# A helical minibinder against ribosomal protein bS6

The target is small ribosomal subunit protein bS6 from Bacteroidota, or possibly one domain of it.

Target sequence: MVKHYETVFILTPVLSEEQAKETVKKYKEFLEQNGAQNIYEEFWGLRKLAYPIQKKTTGFYHLFQYETERNDLVSLLELNFRRDERVMRYLTVKLDKYGIEWNEKRKKQQAENKNKEKNKIEL

Starting binder: GDDFDDLVELIRIYFEYRYPDYKNYSVFKNLVEKFLENFDDDEEADDDRLIEKFTKLMKFFEKLAFQ

Predicted complex (target, then binder):
């Protein structure tokens, strides 16, 4: 039975942007090696926080959407987050069919927006 | 802030990502705060329970966002 998850996490702003991307790549590879399929990601970059986290006012945000048949994949991922000093916070949500449909609509809208920008340039 | 404030911030940003058109922030803030008060009592809860709690919270917010 395939389960759909969405994980957002925050990396310490002490990292450079390249170091943050390297850390994200490590976790993408972790997901791939541990049975995640159809991995989608967004790098939200360095963002200001409304409230400080660990006395930091910014952090690197990253999003993964992924599918797995493993019951323990998220537990393994979050255990690795807890042990990683570069990860300040994380949140995982299980998606139902409506959450999956919302994600697909959002991806279609982003593709349509790119086409509109391309058409404007041609004018 | 402490771990509670950090989690409230993450939930807020994730909610704004999922439901960018939702404007009733006072209802949102009250619900998150009440949810997280019960969450602190489950400090030793396993990850499956935490995921289930966050999933239920986000499903409830979906209903609010589409009203």
């Amino acid at each position: 039975m395939v389960k759909h998850y969405e994980t957002v996490f925050i990396l310490t702003p002490v990292l450079s942007e390249e170091q943050a991307k390297e850390t994200v790549k490590k976790y993408k590879e972790f997901l791939e090696q541990n049975g995640a399929q159809n991995i989608y990601e967004e790098f939200w970059g360095l963002r200001k926080l409304a409230y400080p986290i660990q006395k930091k006012t910014t952090g690197f945000y990253h999003l993964f959407q992924y599918e797995t048949e493993r019951n323990d994949l998220v537990s393994l991922l979050e255990l690795n987050f807890r042990r990683d000093e570069r990860v300040m916070r994380y949140l995982t949500v299980k998606l139902d069919k409506y959450g999956i449909e919302w994600n697909e609509k959002r991806k279609k809208q982003q593709a349509e927006n790119k086409n509109k920008e391309k058409n404007k340039i041609e004018l | 802030g402490d771990d509670f404030d950090d989690l409230v911030e993450l939930i807020r940003i994730y909610f704004e990502y999922r439901y960018p058109d939702y404007k009733n922030y006072s209802v949102f803030k009250n619900l998150v705060e009440k949810f997280l008060e019960n969450f602190d009592d489950d400090e030793e809860a396993d990850d499956d329970r935490l995921i289930e709690k966050f999933t239920k919270l986000m499903k409830f917010f979906e209903k609010l966002a589409f009203q």

Every structure and change in binding described here is computed, not measured.

## The face of the target's sheet

The first step is D3F/F54Y, and the predicted change in binding is essentially none. Binder F3 still lies against target R89 but cannot form the aspartate's salt bridge, while binder Y54 rests on target L91 as the phenylalanine does. That salt bridge appears dispensable in this combination. The starting design remains the template, the best design so far, on which each step builds.

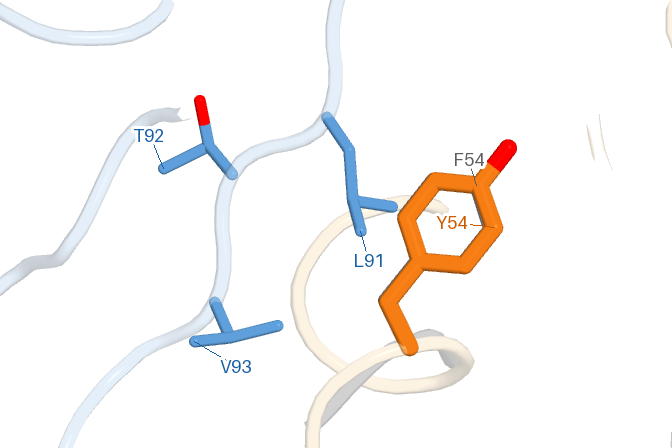
F54Y beside target L91, T92 and V93, with the old side chain gray, the new one orange and the target's residues blue. Dashes in these pictures mark polar contacts in a single prediction; only those that persist from model to model count as bonds in the text.

Placing I13L/I51M in the binding region is predicted to disfavor binding. In the template, binder I13 packs against target W44 and Y61, and I51, on the third helix, against target V74 and T92. Both substitutions keep the hydrophobicity but remove the branch next to the backbone, so shape may matter. The variant has no reliable pose to show which is responsible.

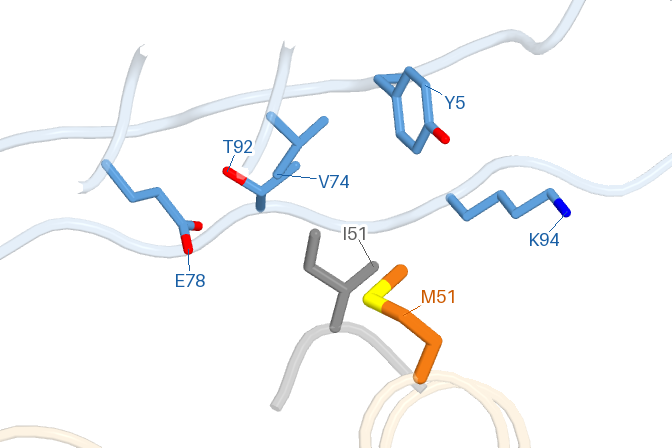
I51M with target V74, E78, T92 and K94.

Grafting Y14F/I51F onto the template loosens its predicted grip. Binder Y14 hydrogen bonds to target E6 and lays its ring on V8, L91 and V93. Phenylalanine keeps the ring without the hydroxyl, while at position 51 it brings extra bulk toward target V74 and T92. With the binder's placement uncertain, either could explain the loss.

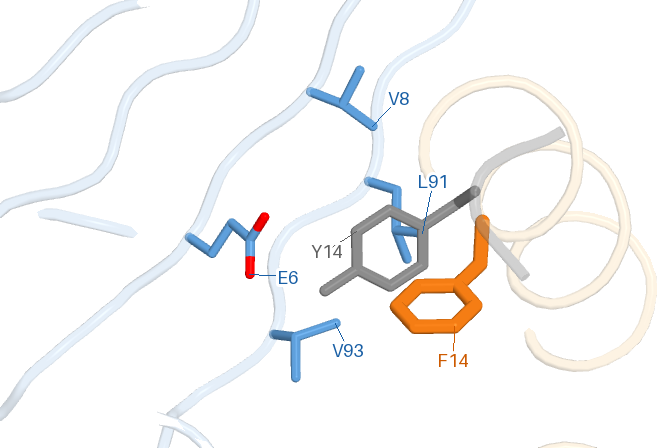
Y14F with target E6, V8, L91 and V93.

As a binder, L10E/Y14R is expected to be inferior to the template. Binder L10 sits in the middle of the interface, against target V8, I10, Y61, R89, Y90 and L91. No dependable pose emerges, but putting charges on this largely nonpolar patch would probably cost more in lost hydration than pairing with target R89 or E6 could repay.

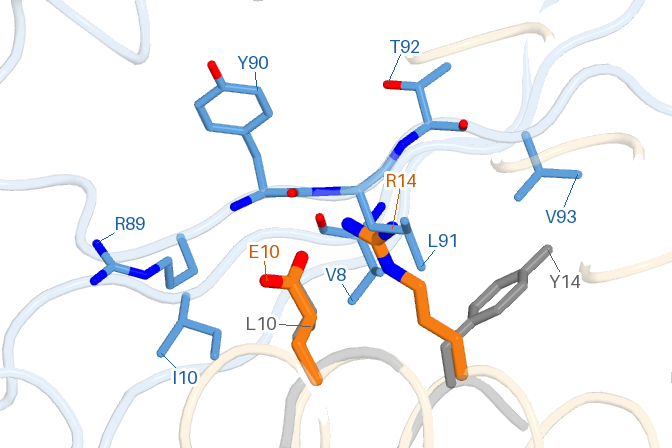
L10E/Y14R laid onto the earlier design's pose, with target V8, I10, R89, L91 and V93.

For L10F/R12L/Y14V, predicted binding moves downward. Binder R12 only grazes target A50, so suspicion falls on the other two positions: phenylalanine may crowd the leucine's site, and valine supplies neither the tyrosine's reach nor its bond to target E6. The pose is too uncertain to confirm this, but hydrophobicity alone seems insufficient.

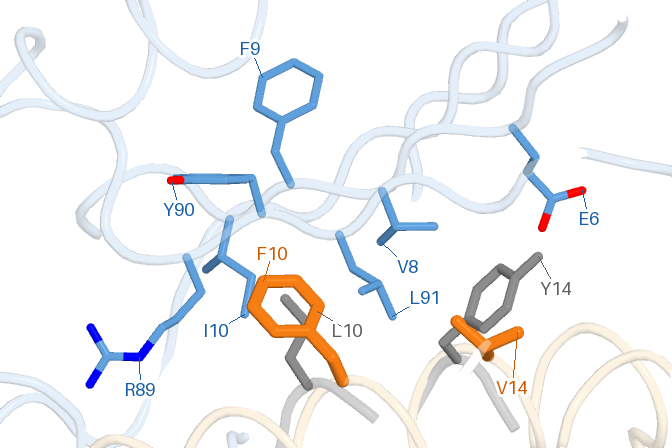
L10F and Y14V with target E6, V8, I10, R89 and L91.

## The flanks of the central patch

Y17E/L31A has a neutral influence on predicted binding. Binder Y17 hydrogen bonds to target E6 and Q65 and packs against W44, L63 and R106. The glutamate keeps the W44 contact and forms salt bridges with target R47 and R106, while binder Y14 slips off target L91 and V93. New charge pairs plausibly offset the lost contacts. Binder position 31 makes no lasting target contact either way, and the template stays.

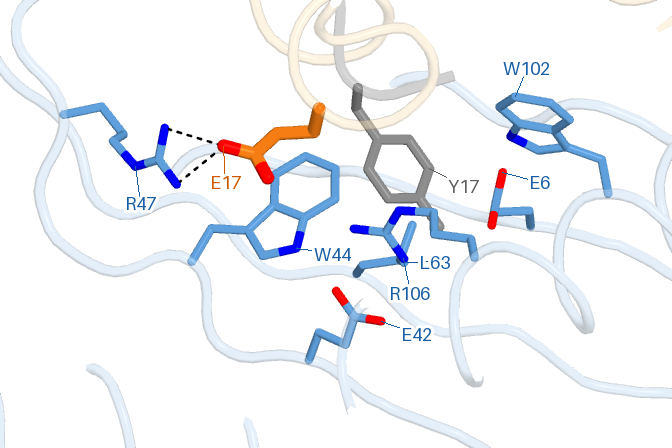
Y17E with target E6, W44, R47, L63 and R106.

Adding E9N/I51F/T55L weakens the computed hold on the target. In the template, binder E9 hydrogen bonds to the backbone of target A50, and T55 to that of K94. The shorter asparagine may not reach, leucine has no polar group to offer, and position 51 is again enlarged. No convincing pose is available to separate these possibilities.

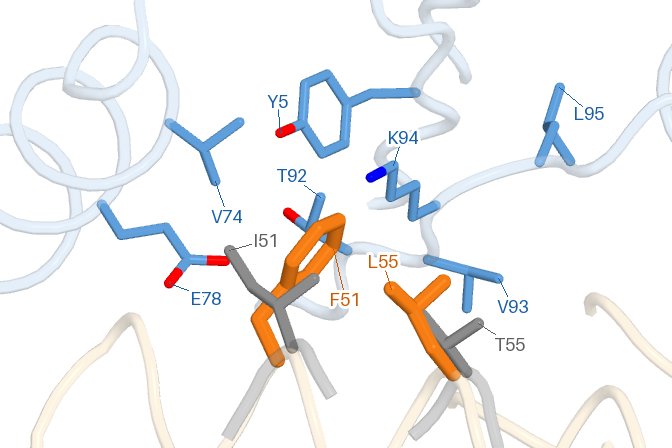
I51F and T55L laid onto the earlier design's pose, with target V74, T92, V93 and K94.

Y17I/I51N presumably makes a poorer binder than the template, going by the prediction. Isoleucine cannot make the polar contacts that tyrosine or glutamate makes at binder position 17, and asparagine puts an amide where I51 meets target V74. The pose is unresolved, but every variant that replaces I51 has fared worse, always alongside other substitutions.

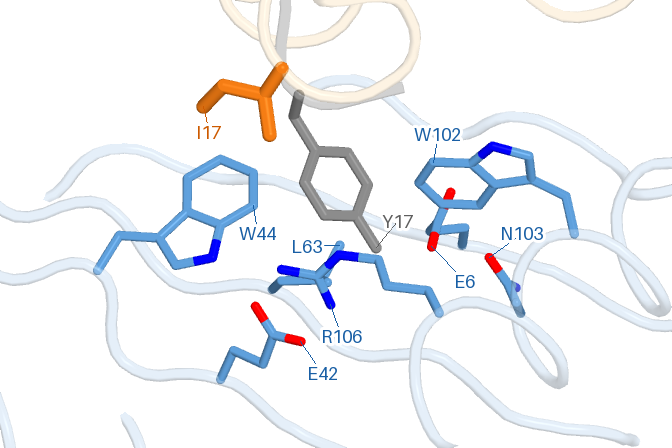
Y17I laid onto the earlier design's pose, with target E6, W44, L63 and R106.

With Y14F/D47E, computed binding holds about level. Binder F14 loses the hydrogen bond to target E6 and the V93 contact but stays on V8 and L91. Binder E47 leaves the like-charged target E78 and trades a salt bridge with R82 for one with R89, which binder D3 and D6 give up. The template is unchanged. Tolerance of Y14F here points to I51F as the likelier problem in their earlier pairing.

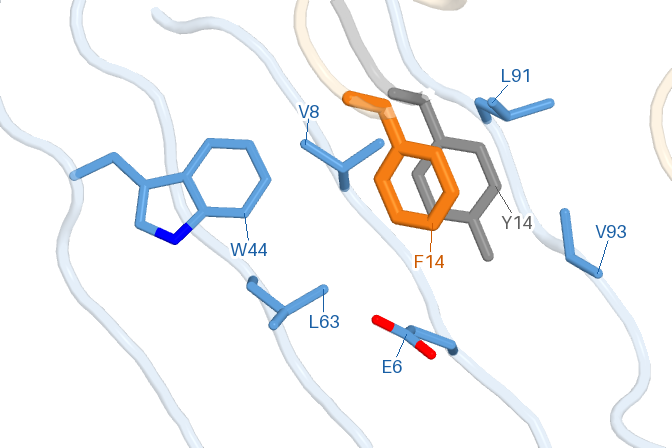
Y14F with target E6, V8, L91 and V93.

D6E/R18F is predicted to work against binding. Binder D6 forms a salt bridge with target R89, while binder R18 forms one with target E6, hydrogen bonds to N103 and lies against W102. Phenylalanine cannot keep those polar links, and the longer acid may disturb the fit near R89. Without a trustworthy pose, the cause stays open.

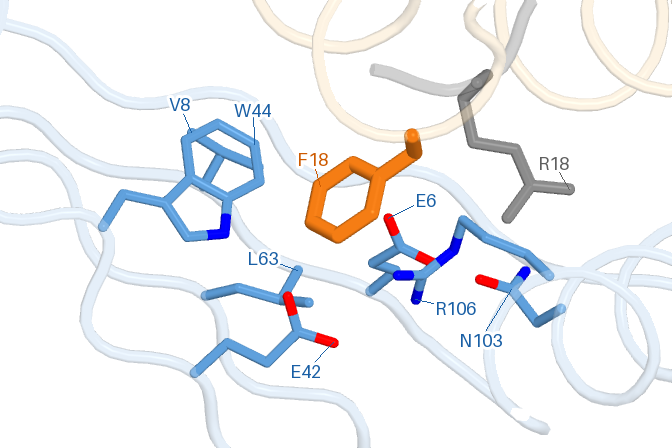
R18F with target E6, W44, N103 and R106.

## Along the binder's first and third helices

Grafting on D21E/T55Q/F66V improves the predicted grip, and this becomes the template. Binder Q55 keeps the threonine's hydrogen bond to the backbone of target K94 and now packs against V93. Binder V66 meets target Y98, where the phenylalanine had no stable contact, and E21 stays clear of the target. Elsewhere, binder L7 settles onto target R89 and L91, while D6 loses its salt bridge and Y17 its bonds to target E6 and Q65. Added packing may explain the gain, though no single substitution can be credited.

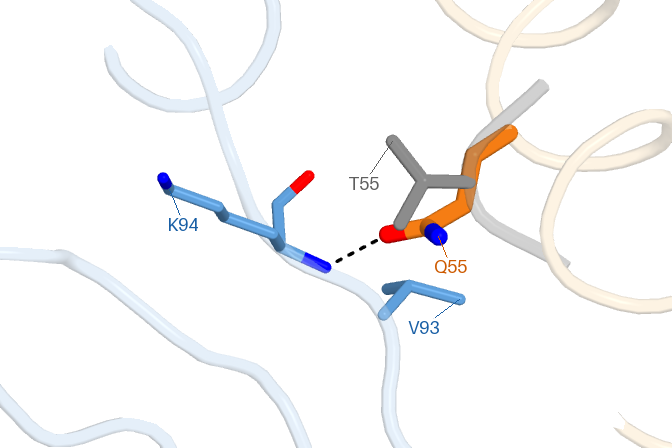
T55Q with target V93 and K94.

L7R/Q55W is expected to bind far worse than this template. Arginine at binder position 7 would replace a leucine that packs against target R89 and L91, bringing like charges together. Tryptophan is probably too bulky to reproduce the glutamine's bond to the target K94 backbone. Both explanations are inferences, since the variant cannot be placed with confidence.

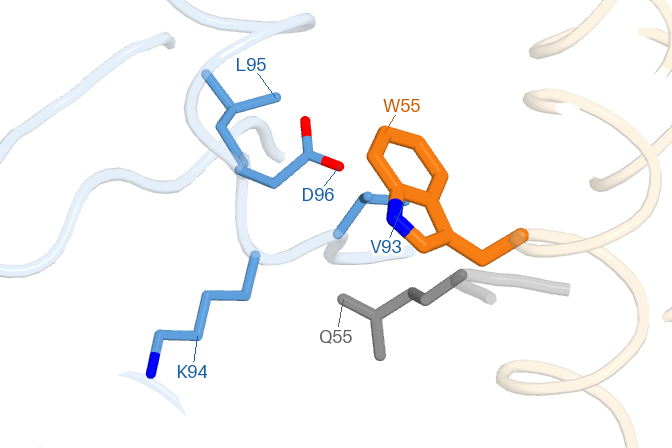
Q55W with target V93, K94, L95 and D96.

For D6E/L10V, the predicted direction is downward. The pose shifts: the glutamate at binder position 6 forms a salt bridge with target R89, hydrogen bonds to the Q54 backbone and touches Y51. Binder V10 keeps target R89 and L91 but no longer reaches V8, I10 or Y90. Gains at the rim apparently fail to make up for thinner packing at the center, although D6E has now appeared in two weaker variants and may share the blame.

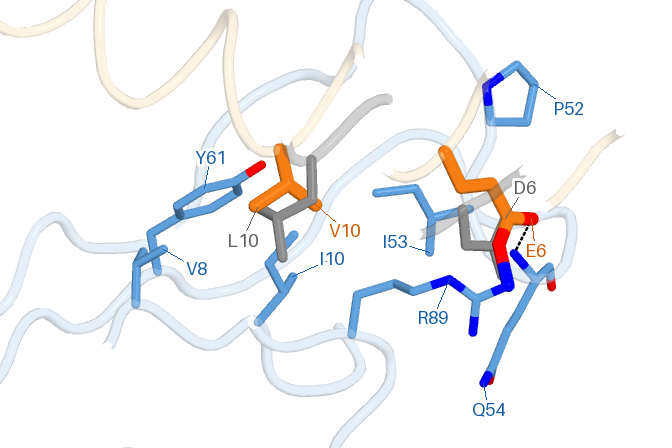
D6E/L10V with target V8, I10, I53, Q54 and R89.

I13V/E62N strongly favors binding in the prediction, and both substitutions are carried forward. Binder E62 sits close to target D96, acid beside acid. Asparagine removes that repulsion and packs against target Y98 and G99, though it loses the hydrogen bond to the G99 backbone. The smaller binder V13 keeps its contact with target Y61, which L10 now also reaches, and binder V66 gains target W102. Charge relief and closer seating are both plausible causes, and this step cannot separate them.

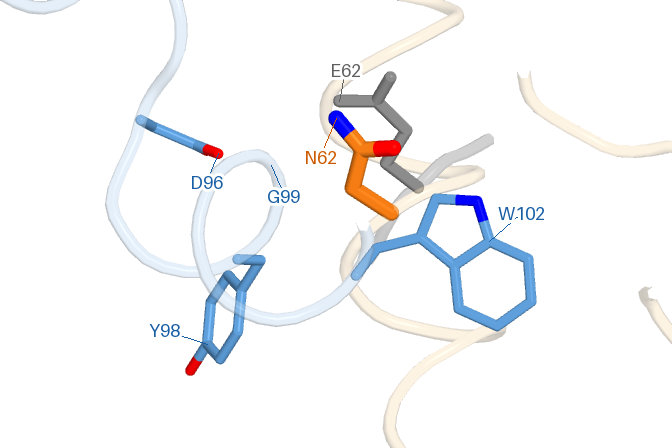
E62N with target D96, Y98, G99 and W102.

## Around target W44 and W102

Introducing Y17R/Y22S tightens the modelled grip, and the variant becomes the template. Binder R17 keeps target W44 but loses the tyrosine's contacts with L63, Q65 and R106, and it lies near the like-charged R47, so its own contacts do not explain the gain. Binder S22 touches target W102 as the tyrosine did. Meanwhile binder E21 comes to rest on W102 and hydrogen bonds to target Q110, suggesting that the loop sits better against this helix.

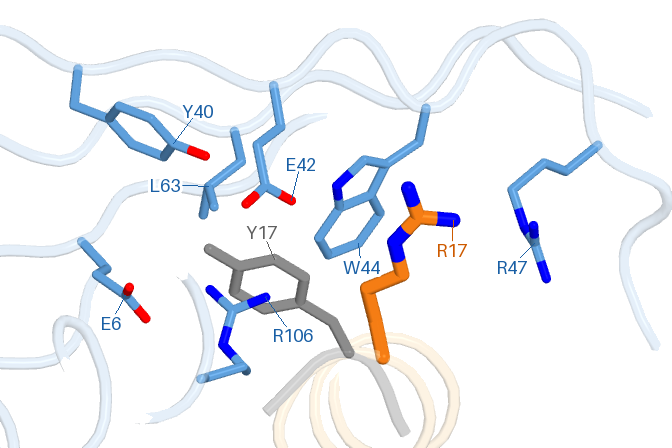
Y17R with target W44, R47, L63 and R106.

R12L/R18I is predicted to be on par with the template, which is retained. Binder position 12 loses only a glancing contact with target Y51. Binder I18 keeps a backbone hydrogen bond to target W102 but gives up the arginine's salt bridge to E6 and its bonds to G99 and N103. Binder R17 gains a backbone bond to target Q110, which may compensate in part. The arginine network at position 18 thus seems less necessary than it looks.

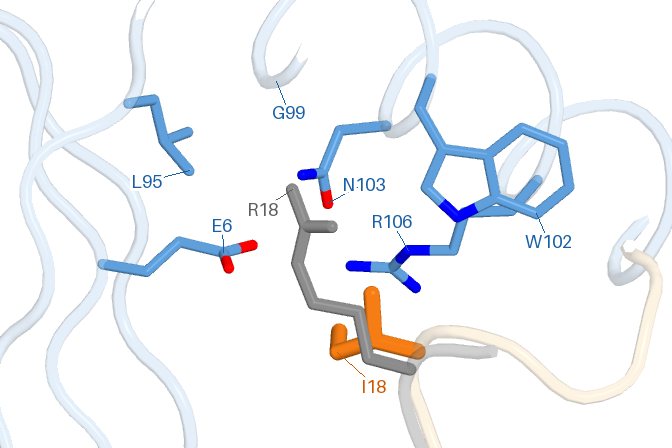
R18I with target E6, G99, W102 and N103.

## What bS6 asks of a binder

The best design overall carries I13V/Y17R/D21E/Y22S/T55Q/E62N/F66V. It has a confidently modelled interface and is predicted to bind far better than the starting design.

Final binder: GDDFDDLVELIRVYFERRYPESKNYSVFKNLVEKFLENFDDDEEADDDRLIEKFQKLMKFFNKLAVQ

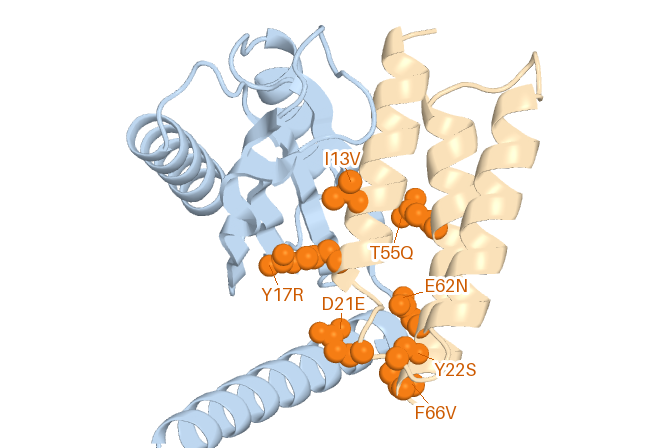
The whole final complex, with the target pale blue, the binder pale orange and side chains that differ from the start as orange spheres.

The predictions favor a well-fitted nonpolar center over target V8, I10, Y61, L91 and V93. On the binder, that means leucine at 7 and 10, a compact valine at 13, an aromatic ring at 14 and isoleucine at 51. Variants with charges at 7, 10 or 14, or with a resized side chain at 10, all fare worse, although substitutions were always tested in groups.

Toward the edges, the predictions favor binder side chains that can hydrogen bond to target backbone: glutamate at 9 for A50, and glutamine at 55 for K94. The preferred design also has a neutral asparagine at 62 near target D96, valine at 66 against Y98 and W102, and E21 and S22 against W102. Binder position 17 accepts long polar side chains of either charge, and individual salt bridges from 3 and 18 appear negotiable. The things to avoid are bulky hydrophobes at 55, an acid facing target D96, and trading central packing for extra contacts at the rim.